Designing a nanobody against Ciona intestinalis cytidine deaminase

The target is cytidine deaminase from Ciona intestinalis: MSIKYTTPEALIALAVEAKQRAYCPYSKFQVGAAVVVENGDVFTGCNVENACYPVGVCAERTAICKAVSEGHRKVEILALTSNADTMTYPCGLCRQTIREFGTEVTIYCASKDGSYETHDLNEMLPLSFGPESLGQ

The starting nanobody, numbered sequentially along its chain, is: QVQLVESGGGLVQPGGSLRLSCAASRSNAGYIYDGWYRQAPGKERESVASHIADGSTRYADSVKGRFTISRDNAKNTVYLQMNSLKPEDTAVYYCTTLSREREEFSWGQGTQVTVSS

Backbone model:
């Protein structure tokens, strides 16, 4: 039985739990993410670094790949958190990854003290290239 | 399935204190999250306080410094200590918890807090 989305605070708590499992021996930068798909199911992910840095996978992409591997194609909400003292936002690569699976995606960016900001993907990646640009 | 029962509400004068309790019907092994929410008549339910298993807490700006969330694992009980209460704090207060044991995110039935002279 999968966990269902209810509140932003609960979703952030799932991202915090996922963060604890990050594989980040080089940077020590732990990131956790939780994504909500169209039926309300929640998938979590953490970053997985690689000694060859460009090979690494961010927490957001890890979570999205899990959801897609379970057959989902639409992301509605994403929560993100890290162990940094300042607010962590998705990198551009991860913003583009989210864009592939949703246009009206709500993003909660949470600091490690539990405070969070609410953002919209269109605000974070305006005028973006997406599936419709290729006739999808 | 975990059942949640809130208690400790009541009528209190402005400036007073109440301690809300939220008892779980069984052990909440794999605990991830506790939250207190409130809903005033005609308003949407809003987050008041939360506590994550890593020890971090979050409070709504309107209650910071006045309210404290805590957990007693031995009793499977979550608390909300509410001090310096104001009429604006009048609402039905709900607790909720989340655990890894595949329990659905559960709400209690709520407890009424009324702050009035």
């Amino acid at each position: 039985m999968s966990i269902k989305y209810t509140t932003p605070e609960a979703l952030i708590a799932l991202a915090v739990e996922a963060k604890q499992r990050a594989y980040c021996p080089y940077s020590k930068f732990q990131v956790g993410a939780a994504v909500v798909v169209e039926n309300g199911d929640v998938f979590t992910g953490c970053n997985v670094e690689n000694a060859c840095y460009p090979v690494g996978v961010c927490a957001e992409r890890t979570a999205i790949c899990k959801a897609v591997s379970e057959g989902h194609r639409k992301v509605e909400i994403l929560a993100l958190t890290s162990n940094a003292d300042t607010m962590t936002y998705p990198c551009g690569l991860c913003r583009q990854t989210i864009r592939e699976f949703g246009t009206e995606v709500t993003i909660y960016c949470a600091s490690k003290d539990g405070s969070y900001e609410t953002h919209d993907l269109n605000e974070m990646l305006p005028l973006s290239f997406g599936p419709e640009s290729l006739g999808q | 399935q975990v059942q949640l029962v809130e208690s400790g509400g009541g009528l209190v004068q402005p400036g007073g204190s109440l301690r809300l309790s939220c008892a779980a019907s069984r052990s909440n092994a794999g605990y991830i999250y506790d939250g207190w929410y409130r809903q005033a008549p005609g308003k949407e339910r809003e987050s008041v306080a939360s506590h994550i298993a890593d020890g971090s807490t979050r409070y709504a700006d309107s209650v910071k410094g006045r309210f404290t969330i805590s957990r007693d694992n031995a009793k499977n009980t979550v608390y909300l200590q509410m001090n310096s209460l104001k009429p604006e704090d009048t609402a039905v207060y709900y607790c909720t918890t989340l655990s890894r044991e595949r329990e659905e995110f559960s709400w209690g039935q709520g407890t009424q807090v009324t702050v009035s002279s």

All structures and outcomes described here come from computational prediction rather than measurement, and real binding may differ.

What happens when the binder's CDR2 takes the swap Ile52Leu? Predicted binding is essentially unchanged. Leucine rests against the target's Ala13 and Val16, as isoleucine did, which suggests that this nonpolar patch of helix accepts either shape. Nearby, binder Ala53 gains contact with target Glu17, and binder Asp54 meets Val16 and forms a salt bridge with Lys19. Meanwhile, binder Ile32 loses target Ala13, Tyr33 loses Glu9, and Tyr37 gives up its hydrogen bond to Glu9. The gains and losses appear to cancel, and the starting design remains the running best.

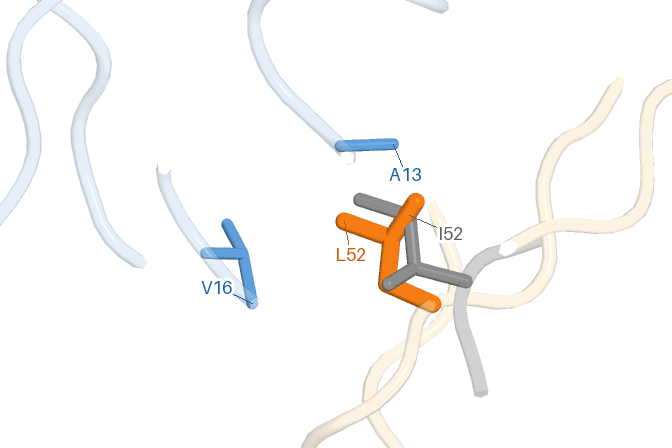
Ile52Leu beside target Ala13 and Val16, with the old side chain in gray, the new one in orange and the target's residues in blue. Here and below, any dashes link polar atoms that lie close in one sampled model; some don't hold up in repeat predictions, and the text doesn't count them.

How does the binder fare with Glu103His in CDR3? The swap is predicted to be very damaging, and the model can no longer place the binder reliably. Glu103 has no lasting contact with the target, so the contacts do not explain the loss. Its negative charge may help organize the arginine-rich CDR3 loop, but that is a guess. Glutamate stays.

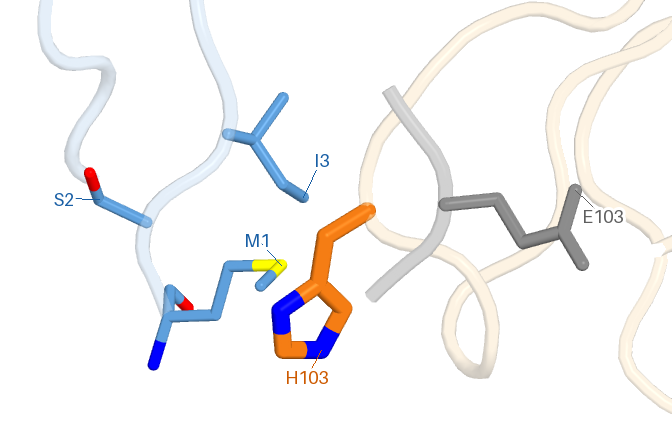
Glu103His with target Met1, Ser2 and Ile3.

Does Tyr33Asn, in CDR1, help or hurt? The calculation strongly disfavors it and finds no convincing arrangement of the complex. The binder's Tyr33 lies across Glu9, Ala10 and Ala13 of the target helix. Alanines leave a low, nonpolar surface that a flat ring can cover, and the small, polar asparagine probably leaves it bare. Tyrosine is kept.

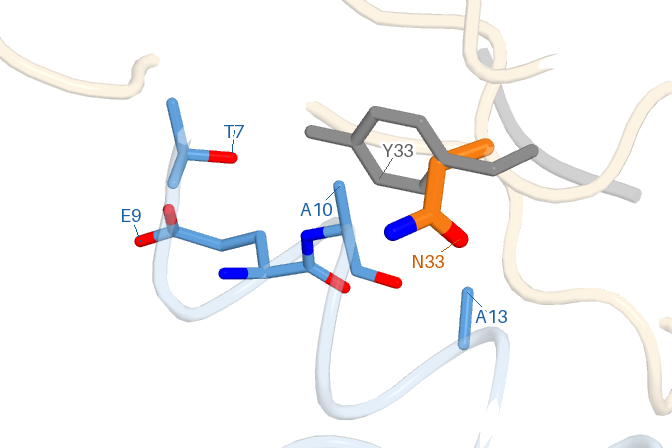
Tyr33Asn, with the variant laid onto the earlier design's pose, near target Thr7, Glu9, Ala10 and Ala13.

What about Ile32Pro, one position earlier in CDR1? Predicted binding is sharply reduced, and the binder's placement becomes uncertain. Ile32 fits against the target's Ala13 and Glu17. Proline is also nonpolar, but it reaches less far and restricts the backbone, so it may both lose that fit and disturb the neighboring Tyr33. The swap is dropped.

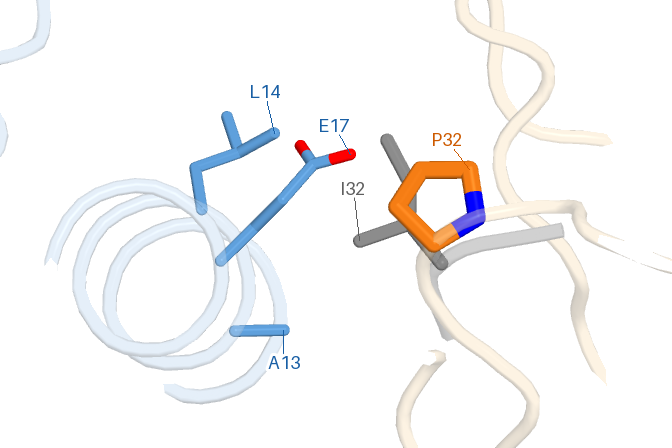
Ile32Pro with target Ala13, Leu14 and Glu17.

In CDR3, what does Leu98Met do? It is predicted to be very harmful, leaving no dependable model of the complex. The binder's Leu98 meets the target's Leu14 in a hydrophobic contact. Methionine keeps the greasy character but is longer, unbranched and more flexible, so the result hints that shape matters here as well as hydrophobicity. The running best keeps leucine.

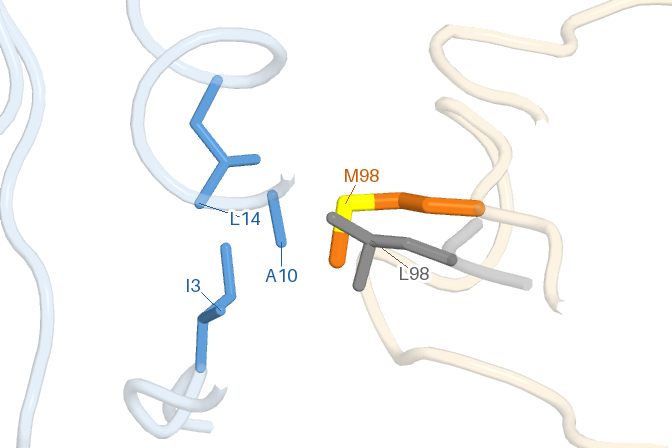
Leu98Met with target Ile3, Ala10 and Leu14.

And what of Leu98Ile at the same position? This swap is disfavored by the calculation, though less severely than methionine. Isoleucine keeps the contact with target Leu14 and adds one with Ala10, so the contacts alone do not account for the decline. Its branch sits closer to the backbone than leucine's and may fit the loop less comfortably. Touching more of the target does not guarantee a better design, and Leu98 stays.

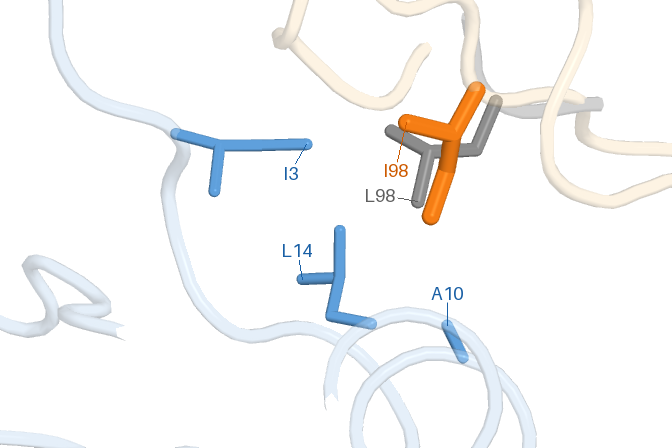
Leu98Ile with target Ile3, Ala10 and Leu14.

How does Arg100Tyr, further along CDR3, turn out? Predicted binding falls steeply, and no trustworthy binding position emerges. The binder's Arg100 forms a salt bridge with target Glu17, while also lying near the positive charge of target Arg21. Tyrosine removes both the attraction and the possible repulsion, and the salt bridge seems to be the more important of the two. Arginine is retained.

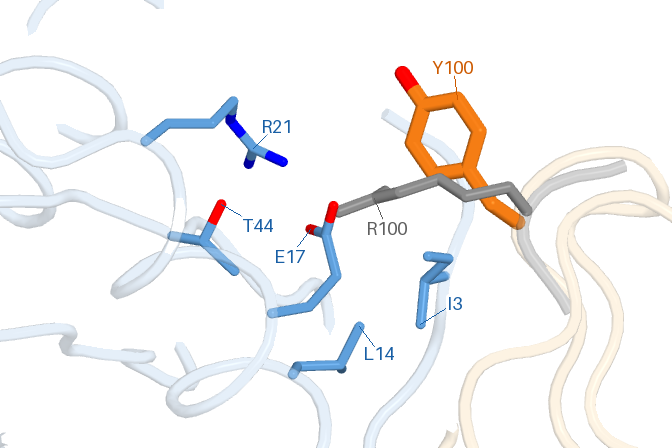
Arg100Tyr with target Ile3, Leu14, Glu17, Arg21 and Thr44.

What follows from Arg102Thr in the same loop? The calculation disfavors it heavily and cannot settle on how the proteins meet. The binder's Arg102 only grazes the target's Met1, too faint a contact to explain so large an effect. As with Glu103, a role in the loop's shape or charge balance is possible but unproven. The running best is unchanged.

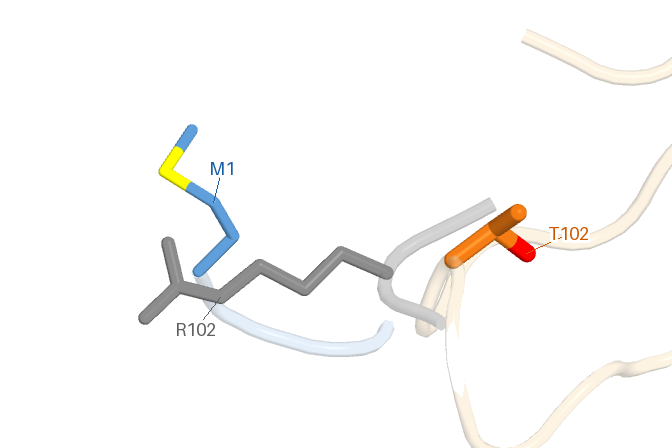
Arg102Thr with target Met1.

Back in CDR1, what is the effect of Tyr33Ser? It is predicted to be severely damaging, with the binder's position left unresolved. Serine keeps a hydroxyl group but has no ring to spread over target Glu9, Ala10 and Ala13. Together with the asparagine result, this suggests that a small polar group cannot replace tyrosine's broad surface, so Tyr33 stays.

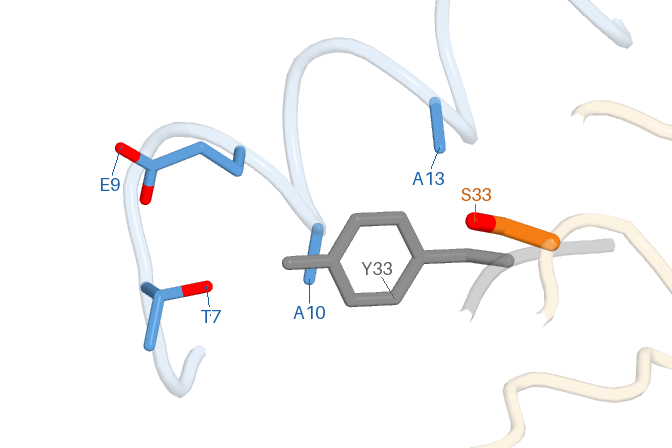
Tyr33Ser with target Thr7, Glu9, Ala10 and Ala13.

Where does Arg100Ala leave the design? Predicted binding is greatly reduced, again without a reliable complex. Alanine can neither reach target Glu17 nor pair with its charge. Since a large neutral residue and a small one both fare badly, the likeliest common cause is the missing salt bridge, rather than crowding by the tyrosine tried earlier. Arg100 remains.

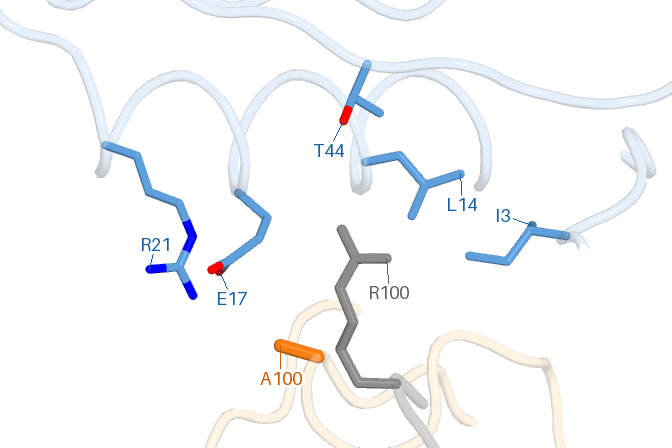
Arg100Ala with target Ile3, Leu14, Glu17, Arg21 and Thr44.

What does Ala53Val bring to CDR2? The swap is predicted to be advantageous. The binder's Ala53 makes no consistent contact with the target, whereas valine reaches Glu17, and the neighboring binder residue Asp54 now rests against target Val16. Glutamate has a nonpolar stretch below its charged tip, and valine's extra methyl groups plausibly lean on it, extending the interface along the helix. This variant becomes the running best, and Val53 is carried forward.

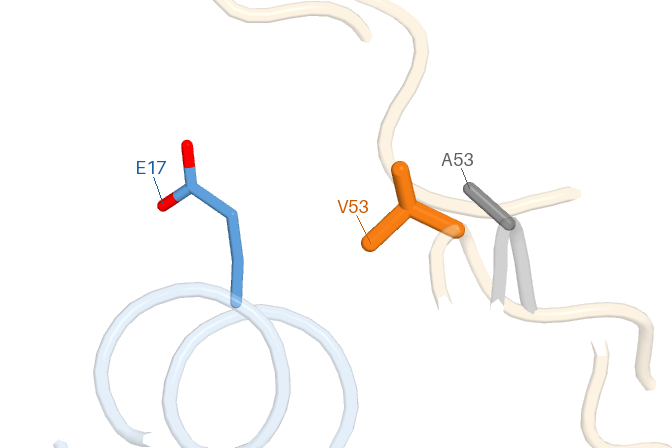
Ala53Val with target Glu17.

With Val53 in place, how does Tyr33Arg perform? The calculation strongly disfavors it, and the binder has no well-defined place on the target. Arginine could in principle pair with target Glu9, but the tyrosine it replaces also covers Ala10 and Ala13. A charged group is probably a poor match for those nonpolar residues. Tyrosine is kept.

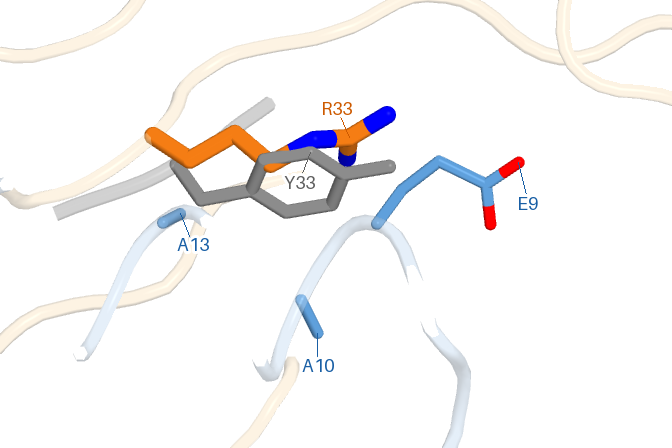
Tyr33Arg with target Glu9, Ala10 and Ala13.

Is the answer any different for Tyr33Lys? No, this too is predicted to be very harmful, and the modelled complex is unreliable. Lysine offers length and a positive charge, but no flat face to lay over target Glu9, Ala10 and Ala13. Small polar and long charged replacements all lack the aromatic ring, which is therefore the feature this site most likely needs. The running best keeps Tyr33.

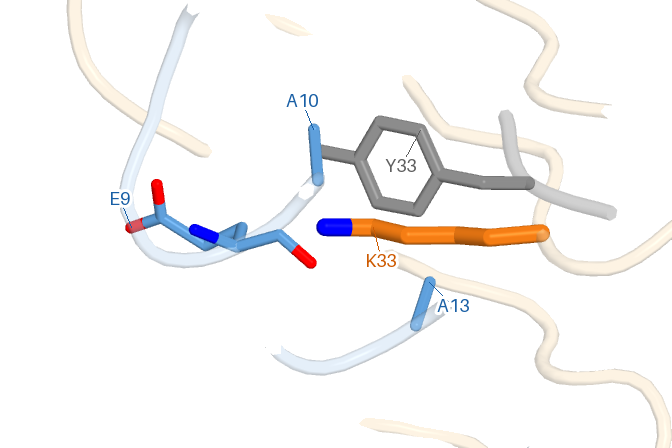
Tyr33Lys with target Glu9, Ala10 and Ala13.

What comes of Asp54Glu in CDR2? Predicted binding is greatly reduced. The binder's Asp54 sits against target Val16, while the longer glutamate leaves that contact and merely brushes Gln20. Binder Ser56 gains contact with target Asp113, including a hydrogen bond to its backbone, but binder Ile32 loses Leu14, Ser47 loses Glu9, and Val53 loses Glu17. The charge is the same, so one extra methylene group seems enough to shift the binder's fit along the helix. Aspartate stays.

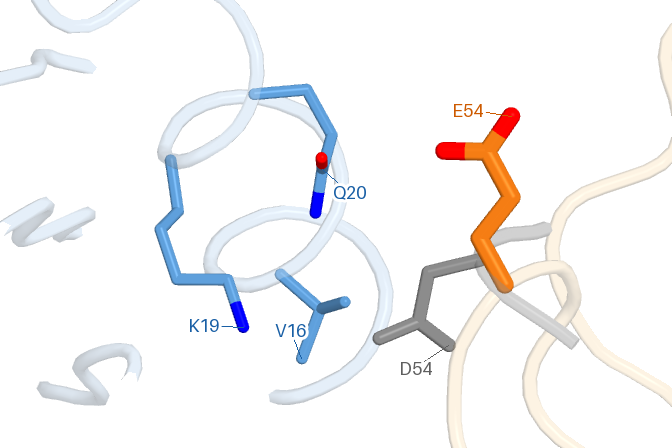
Asp54Glu with target Val16, Lys19 and Gln20.

How does the CDR1 swap Ile32Phe play out? It is predicted to be highly damaging, and the model offers no credible placement. In the running best, the binder's Ile32 nestles against target Ala13 and Leu14, where a phenyl ring may be too bulky. With proline also disfavored, the site appears to need something close to isoleucine's size and shape. The swap is set aside.

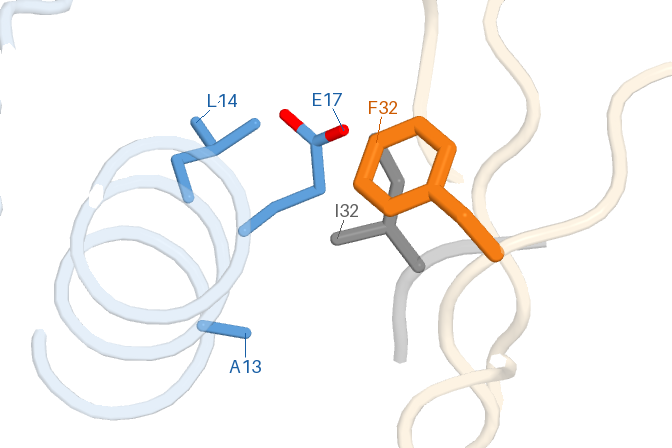
Ile32Phe with target Ala13, Leu14 and Glu17.

What does Arg58Leu do in CDR2? It is predicted to be helpful. The binder's Arg58 touches target Gly114 and donates a hydrogen bond to its backbone. Leucine gives up that bond but lies against Gly114, Ser115 and Tyr116 in a target strand, as well as Glu9 on the helix. Binder Tyr37 loses some close contact with Glu9, though it keeps its hydrogen bond there. A compact hydrophobic side chain seems to fill the space between helix and strand better than a flexible, charged one. This variant becomes the running best.

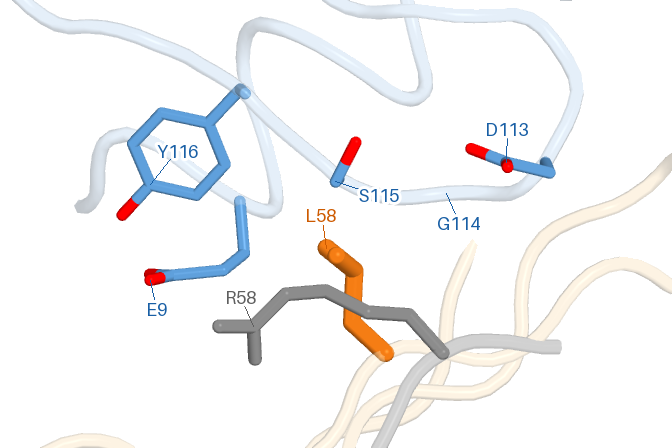
Arg58Leu with target Glu9, Asp113, Gly114, Ser115 and Tyr116.

The best design overall carries Ala53Val/Arg58Leu. Its predicted binding is much improved over the start, although confidence in its modelled interface is only moderate.

Its sequence is: QVQLVESGGGLVQPGGSLRLSCAASRSNAGYIYDGWYRQAPGKERESVASHIVDGSTLYADSVKGRFTISRDNAKNTVYLQMNSLKPEDTAVYYCTTLSREREEFSWGQGTQVTVSS

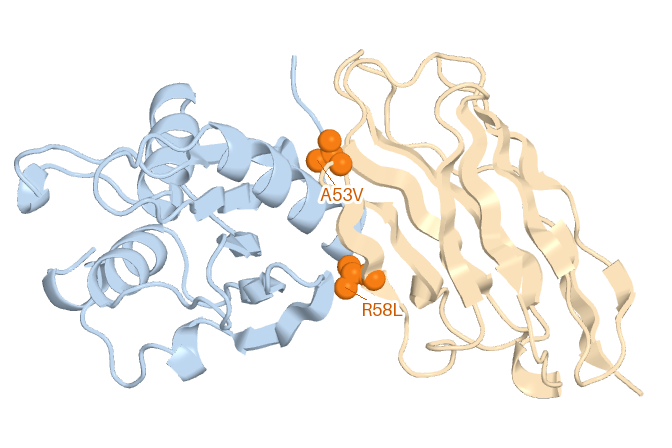
The whole final complex, with the target in pale blue, the binder in pale orange and the side chains that differ from the start as orange spheres.

So what does this target want from a binder? The predictions favor closely fitted, mostly nonpolar side chains along its helix from Glu9 to Glu17. On the binder, that means tyrosine at 33 over the target's Ala10 and Ala13, isoleucine at 32 and leucine at 98 against Leu14, and isoleucine or leucine at 52 against Ala13 and Val16. They also favor valine at 53 beside Glu17, the short aspartate at 54 beside Val16, and leucine at 58 reaching the strand from Gly114 to Tyr116.

Polar contacts complete the modelled interface, with binder Arg100 pairing with target Glu17 and framework Tyr37 hydrogen bonding to Thr7 and Glu9. Binder Phe105 and Trp107, left untested, cover the target loop around Thr7. The predictions argue against small polar or positively charged residues at binder position 33, neutral residues at 100, and changes of shape or length at 32, 54 and 98. They also favor leaving Arg102 and Glu103 alone, even though these CDR3 residues make little or no contact with the target.